A binder for the protein with UniProt accession A7UA95 faced a problem of mixed chemistry. The helical site presented aromatic and aliphatic side chains, which favor burial, beside polar and charged groups, which are costly to take out of water unless given a partner.

Target sequence: ASLSLLSISDLVPDLQFIFFWMSNAIEILYFIQQKSPAYMQTIELMDDKAGSKESLLSATISANEEAMTILEEVIMYTFQQCVYYITKTLYVVLPGLLDCNPFGTEPSSEQCRRAAGVCVCAVCVMPEAVRRVVSVFQTTSDLLQQYQVHSEIQSQMFAYLFFFTNVSLFNQLIDKGPARGWFQRSRVLQIQASVKILLDWAKGAGHNHLAQKFFAKFCSTVTILASPPQQLSQMSWKALCAEHPSLKPVQLHRILTQYQLMAELGPLPIWQPSSEDEAYIYRTVDLLESFENH

Starting minibinder, 86 residues: SDEAERMAEDARRMIEEAQRLAEQGNHEEAIRLLLEAAEIAARSGDPYLIAKVALTAIVIAIQTGDEDVLRRAEEILRRAKELMRS

Modelled complex:
Amino acid sequence: ASLSLLSISDLVPDLQFIFFWMSNAIEILYFIQQKSPAYMQTIELMDDKAGSKESLLSATISANEEAMTILEEVIMYTFQQCVYYITKTLYVVLPGLLDCNPFGTEPSSEQCRRAAGVCVCAVCVMPEAVRRVVSVFQTTSDLLQQYQVHSEIQSQMFAYLFFFTNVSLFNQLIDKGPARGWFQRSRVLQIQASVKILLDWAKGAGHNHLAQKFFAKFCSTVTILASPPQQLSQMSWKALCAEHPSLKPVQLHRILTQYQLMAELGPLPIWQPSSEDEAYIYRTVDLLESFENH
Amino acid sequence: SDEAERMAEDARRMIEEAQRLAEQGNHEEAIRLLLEAAEIAARSGDPYLIAKVALTAIVIAIQTGDEDVLRRAEEILRRAKELMRS
């Protein structure tokens, strides 16, 4: 009863309510756009006595502006409410991606690992923690399609959900990773596998480009941490910055520091930040990302 | 015509009053005015007034916790959409 975990299924009625009214607001927008040319033509054809044509045109422009203002407010409010409910659930379920073992989700996990070279994904079951996250994205997709929400609004919603996922996972990894052992190579490979399941969902749902853009920081972090030492130790600071532009210098520096500890590497000269980046790292103490979209 | 112009002015005043009542939390009275305004707005021939009625009903619907007010806001929206199709 005091459990703060929200299932997306518990929020479906609230989301259905919001999407119903959002879709109706969009329908009103369509009505205005369809009727405006004919109505303006009607005014244009009127007998222009005592300036009534000019006065009506002015009132019409004012009425249109007022209607569009209300419409914008409704759409923004309903979008924000949808995002609030969905991300509230995401916030609770996302940490499970960092702790789950996608390779050992069943009692016969040894069998699944032994078959890895032959048919890995054919016999593996999606871990519960990953399923909970994917369910949030899938349920959101199903509702948006059910209510025929305009594709542009759908894209904006998923862009924000991937951004939120990115910030949430990155911040938790940076903040709690050392204490939780999340930088250990075996754990990183498990995280990478879990993230791949979500990315595969995004690709199948037609949102690959949004995931690539807005989930980039966490994915880059996991890619670096999962890299073999022989491969990563050959890449200079400049090359790593170019390969991973989503990472701020202070963030890349922290990730490389954790990698060195995990791989038992000493300082590498080619990982020395440029003098410009080094000055930035000195001044910057905040490694965490903001949930504000800039 | 003078009658259509008067109807538009009447509808406009009723919609503005409904918006003020809704801002004050008096959603029941706002809804009552909007239902009356919808019919007058449709007869005025001004599509923006009908749209404004519908949008104001939507605003009330997303703010109310009262199931009766919600049901009536849905009825106003349905009626406004019928009038939009004519």
């Amino acid at each position: 009863a005091s459990l703060s975990l929200l299932s997306i299924s518990d929020l479906v009625p609230d989301l259905q309510f919001i999407f119903f009214w959002m879709s109706n607001a969009i329908e009103i927008l369509y009505f205005i756009q369809q009727k405006s040319p004919a109505y303006m033509q009607t005014i244009e054809l009127m007998d222009d006595k005592a300036g009534s044509k000019e006065s009506l045109l002015s009132a019409t422009i004012s009425a249109n502006e007022e209607a569009m203002t209300i419409l914008e407010e409704v759409i923004m409010y309903t979008f924000q409410q949808c995002v609030y409910y969905i991300t509230k659930t995401l916030y609770v379920v996302l940490p499970g991606l960092l702790d789950c073992n996608p390779f050992g989700t069943e009692p016969s996990s040894e069998q699944c690992r032994r078959a890895a070279g032959v048919c890995v994904c054919a016999v593996c079951v999606m871990p519960e923690a990953v399923r909970r996250v994917v369910s949030v994205f899938q349920t959101t997709s199903d509702l948006l399609q059910q209510y025929q929400v305009h594709s542009e609004i759908q894209s904006q919603m998923f862009a924000y959900l991937f951004f939120f996922t990115n910030v949430s996972l990155f911040n938790q990894l940076i903040d709690k990773g050392p204490a939780r052992g999340w930088f250990q190579r075996s754990r990183v490979l498990q995280i990478q596998a879990s993230v791949k399941i979500l990315l595969d969902w995004a690709k199948g749902a037609g949102h690959n480009h949004l995931a690539q853009k807005f989930f980039a920081k966490f994915c880059s972090t996991v890619t670096i941490l999962a890299s073999p030492p022989q491969q990563l130790s050959q890449m200079s600071w400049k090359a790593l910055c170019a390969e991973h532009p989503s990472l701020k210098p202070v963030q890349l520096h922290r990730i490389l520091t954790q990698y060195q500890l995990m791989a038992e590497l000493g300082p590498l000269p080619i990982w020395q930040p440029s003098s410009e980046d080094e000055a930035y790292i000195y001044r910057t103490v905040d490694l965490l990302e903001s949930f504000e979209n800039h | 015509s003078d009658e259509a112009e008067r109807m538009a002015e009447d509808a406009r005043r009723m919609i503005e009053e409904a918006q003020r009542l809704a801002e004050q939390g008096n959603h029941e009275e706002a809804i009552r005015l909007l239902l009356e305004a919808a019919e007058i707005a449709a007869r005025s021939g001004d599509p923006y007034l009908i749209a404004k009625v519908a949008l104001t009903a939507i605003v009330i619907a997303i703010q109310t916790g009262d199931e009766d007010v919600l049901r009536r806001a849905e009825e106003i929206l349905r009626r406004a959409k019928e009038l939009m199709r004519s």

All structures and binding outcomes here were predicted computationally, and none was measured. The starting binder met the target mainly through its third and fourth helices. A script chose the substitutions, and each mutant was compared with the parent sequence, the best design up to that point.

## Mutant 1

In terms of predicted binding, A51I/L55W/I62W/M84I was a large step backward. Binder A51 had rested against target F31 and I32, and binder L55 among target I28, A67, I70 and L71. Larger side chains may have overfilled these spaces, but the mutant could not be placed reliably, and no single substitution could be blamed.

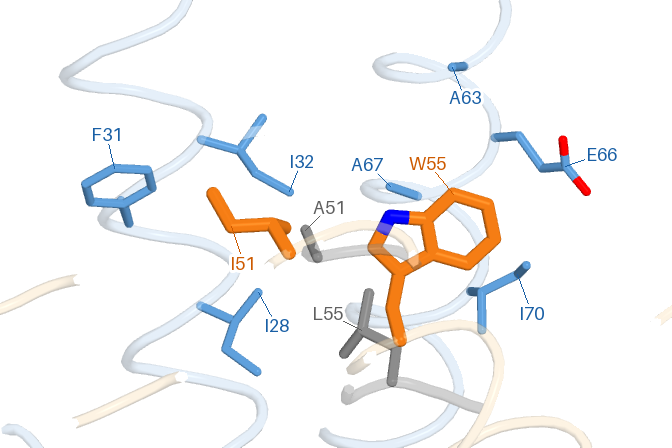
L55W and A51I near target I28, F31, I32, A67 and I70, with old side chains gray, new ones orange and target residues blue. Here and below, any dashes link polar atoms that lie close in one sampled model; the text follows the consensus of the predictions, so the two can differ.

## Mutant 2

A51I/K52H/A61L/M84L brought a large loss of predicted affinity. Histidine, shorter than lysine and mostly neutral, was unlikely to preserve the salt bridge from binder K52 to target E66. The recurrence of A51I made crowding another candidate, although the modelled complex was too uncertain to decide.

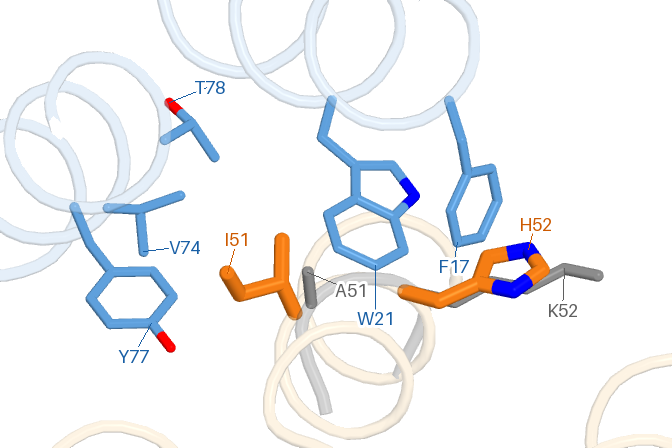
A51I and K52H, with the old binder laid onto the new pose and target F17, W21, V74, Y77 and T78 drawn.

## Mutant 3

With I62F/L70I/I76V, the binder was predicted to rank alongside the parent sequence. Binder F62 kept target W21 and Y77 and added F17 and T78, while binder I70 retained target F17 but gave up W21. The aromatic ring's wider reach came with no net benefit, and the mutant was set aside.

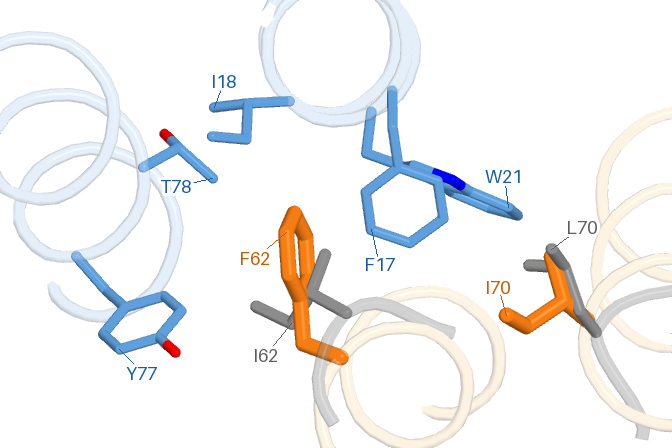
I62F and L70I beside target F17, W21, Y77 and T78.

## Mutant 4

Once the binder acquired T56M/V59T/I62L/L70I, the complex was expected to be slightly more stable, and this became the parent sequence. Binder L62 added target T78 to W21 and Y77, and binder I70 again held only target F17. Binder position 56 made no lasting contact, and 59 still only grazed target I70 and V74. Leucine may have fitted this largely aromatic patch better, though its effect was not isolated.

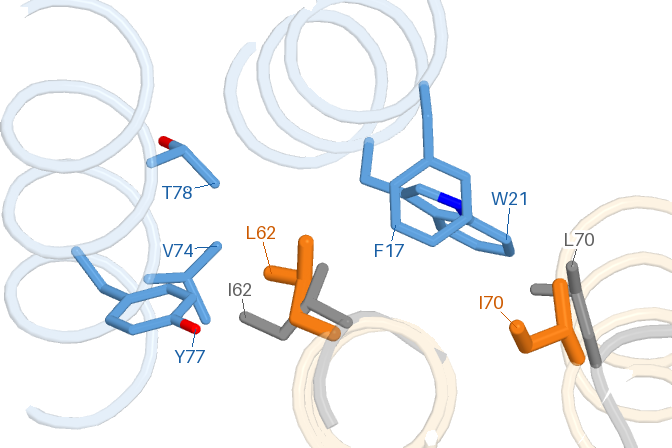
I62L and L70I beside target F17, W21, V74, Y77 and T78.

## Mutant 5

For P47F/I50W/M84Y, binding was expected to fall. Binder positions 47 and 50 both lost target F31, as did the unchanged A51, and binder Y84 kept target F31 but lost I28. New contacts, including a salt bridge from binder R85 to target E27, did not compensate. The added rings may have disturbed the close fit around target F31.

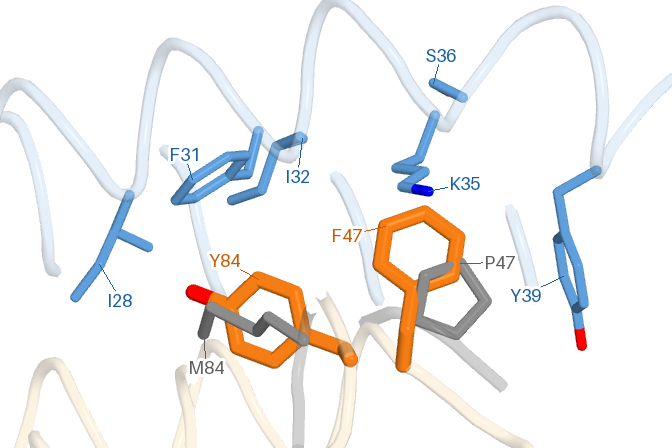
P47F and M84Y near target I28, F31, I32, K35 and Y39.

## Mutant 6

In terms of predicted binding, M56T/T59V/I76V/K81R was a slight improvement, and it was carried forward. The first two substitutions restored the starting residues, and binder V76 lay off the interface. Binder R81, like lysine before it, formed a hydrogen bond with target N24 and a salt bridge with target E27. Binder M84 lost target I28, and the contacts did not explain the gain.

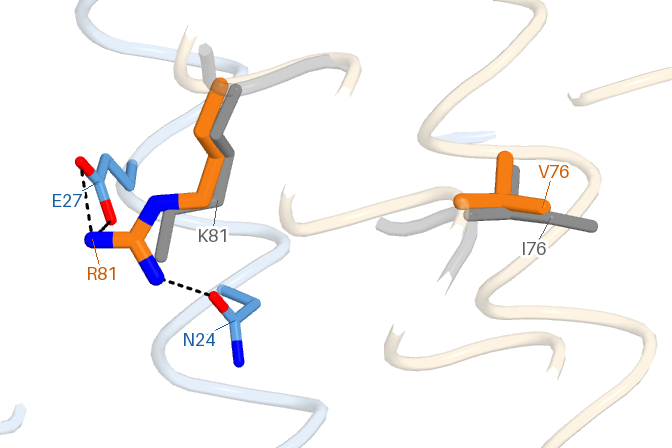
K81R and I76V, shown with target N24 and E27.

## Mutant 7

E9L left predicted affinity level with the parent sequence and was not retained. Neither glutamate nor leucine at this position in the binder's first helix engaged the target steadily, so the added hydrophobic surface presumably had no partner there.

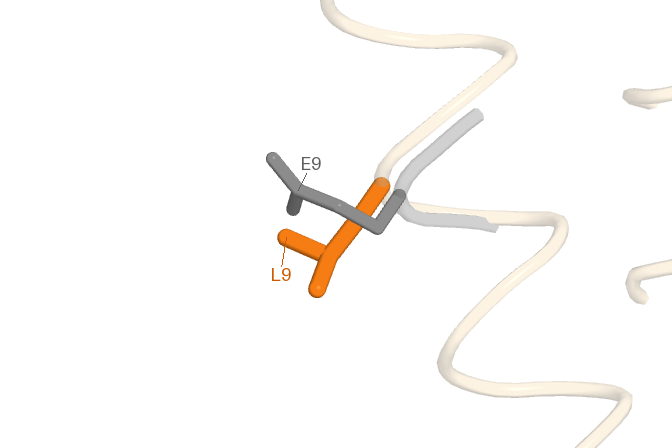
E9L, with no target residue close enough to be drawn.

## Mutant 8

With A57S/R81K, the binder ranked about equal to the parent sequence in predicted binding, and the pair was not adopted. Binder position 57 stayed clear of the target, and the restored K81 bonded to target N24 and E27 as arginine had. Either long, positively charged side chain appeared to suit this polar pair.

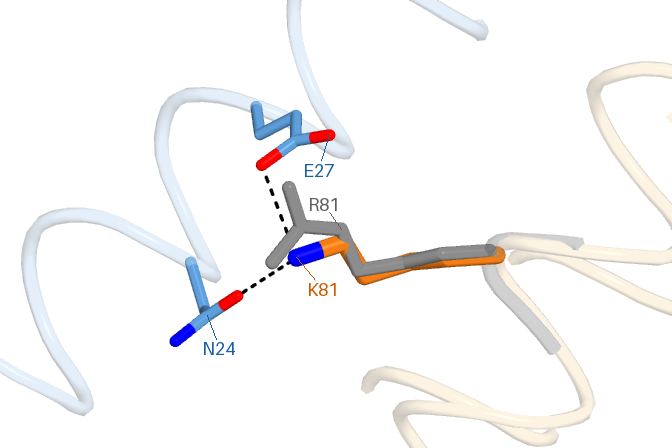
R81K beside target N24 and E27.

## Mutant 9

Given I50L/A51V, the modelled complex was about as stable as before, so the parent sequence stood. Binder A51 had touched only target I32, whereas valine also reached I28 and F31. Binder L50 made no lasting contact. Losses elsewhere, such as binder I58 against target N24, may have offset the fuller packing.

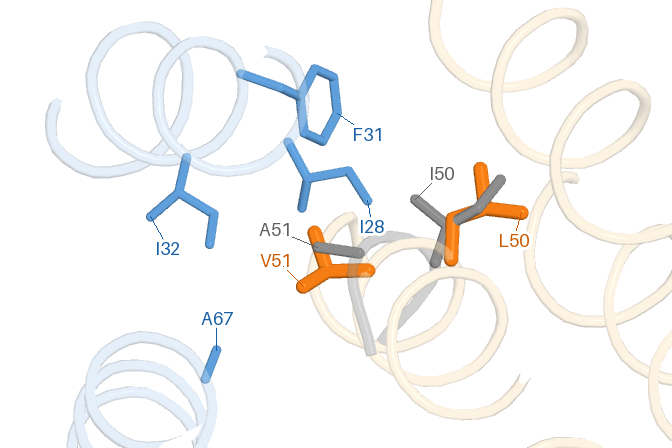
A51V and I50L near target I28, F31, I32 and A67.

## Mutant 10

For E9L/A38V/L55I, binding was expected to fall sharply. Binder I55 kept target A67, I70 and L71 but, branching closer to the backbone than leucine, no longer reached target I28. A38V, in the binder's second helix and off the interface, might instead have strained the fold. E9L had been neutral alone and seemed the least likely cause.

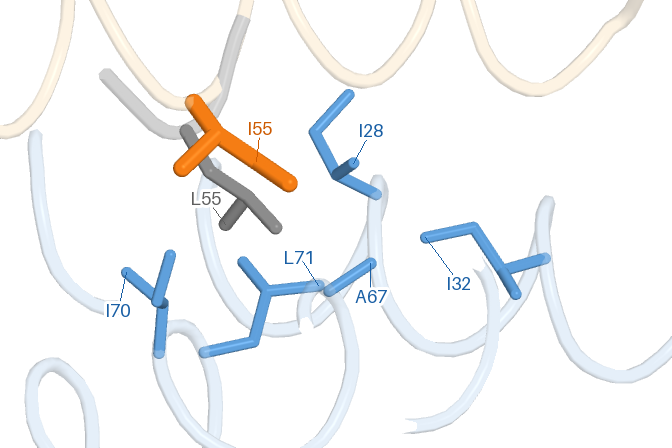
L55I among target I28, I32, A67, I70 and L71.

## Mutant 11

In computed binding, A51V/L55I/I60L/R81K was a slight advance, and it became the parent sequence. Binder I55 again missed target I28, but binder V51 now covered that residue along with target F31 and I32. Binder Y48 gained a hydrogen bond to target N64, binder K81 kept its polar partners, and binder L60 stayed off the interface. Isoleucine was thus tolerated at 55, perhaps because valine filled the gap it left, or because A38V was absent.

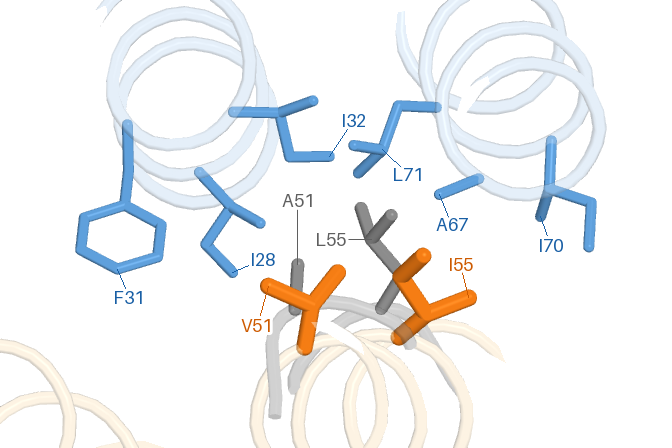
L55I and A51V against target I28, F31, I32, A67, I70 and L71.

## Mutant 12

D46M/I70M/L77F gave parity in predicted affinity and was not kept. Binder M46, in a loop, reached target L56, binder M70 stayed on target F17, and binder F77 added target I28. Meanwhile, binder Y48 lost its contact with target Y39 and its hydrogen bonds to target S36 and N64, which may have cancelled the hydrophobic gains.

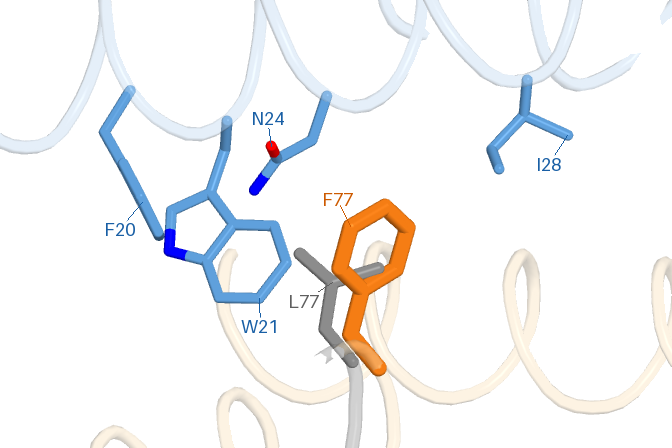
L77F near target F20, W21, N24 and I28.

## Mutant 13

With R85Y, the binder was predicted to rank beside the parent sequence, which remained in place. Arginine, near the binder's C-terminus, had lacked a steady partner, whereas tyrosine hydrogen-bonded to target E27 and leaned on target F31. These contacts may have been too exposed to water to add much.

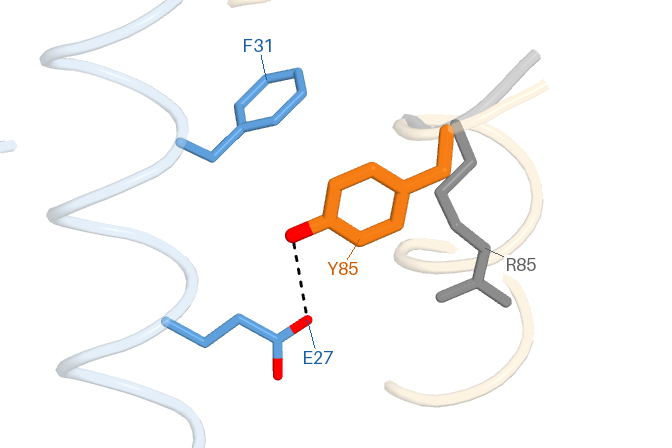
R85Y beside target E27 and F31.

## Mutant 14

When the binder acquired M7I/I50L, the complex was expected to be about as stable as before, and the mutant was set aside. Both substitutions exchanged similar hydrophobic residues at positions without lasting target contact, consistent with their lack of effect.

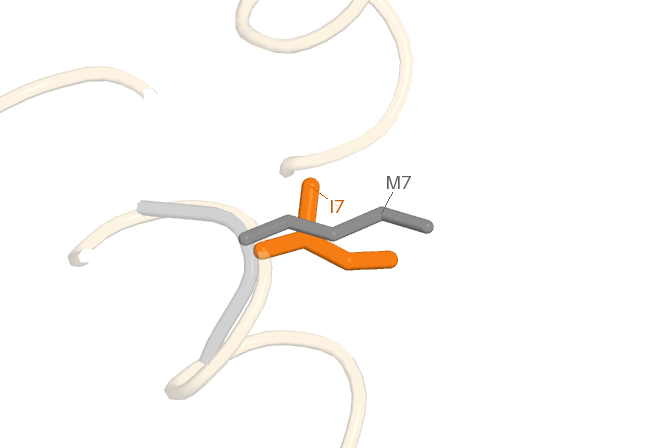
M7I, with no target residue near enough to be shown.

## The resulting design

The best design was mutant 11, which differed from the start by A51V/L55I/I60L/I62L/L70I/I76V. Although each accepted step was slight, its predicted binding was far better than that of the starting design, and its interface was modelled with confidence.

Final sequence: SDEAERMAEDARRMIEEAQRLAEQGNHEEAIRLLLEAAEIAARSGDPYLIVKVAITAIVLALQTGDEDVIRRAEEVLRRAKELMRS

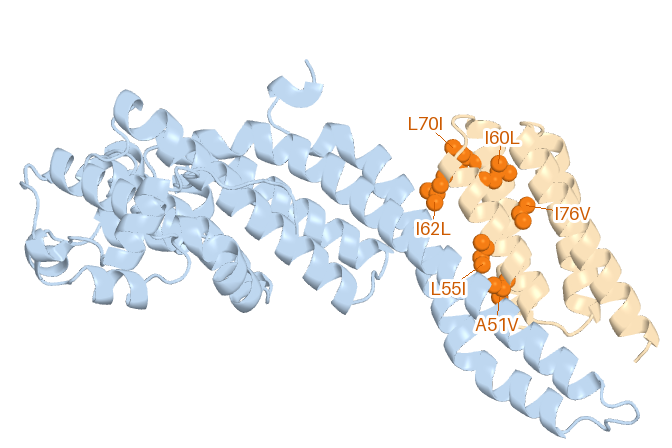
The whole final complex, with the target pale blue, the binder pale orange and side chains that differ from the start as orange spheres.

The predictions favored a binder with small to medium aliphatic side chains at the center of the interface. Binder V51, A54 and I55 together covered target I28, F31, I32, A67, I70 and L71. Binder I58, A61, L62 and L77 surrounded target W21, with binder L62 and I70 against target F17. The preferred designs also served the polar groups, with tyrosine at binder position 48 for target S36 and N64, and lysine or arginine at binder position 81 for target N24 and E27.

The predictions disfavored combinations that put isoleucine at binder position 51, crowded aromatic rings around target F31, or paired A38V with L55I, although none of these features was tested alone. Extra contacts at the rim brought no predicted gain, suggesting that fit at the center mattered more than added bulk.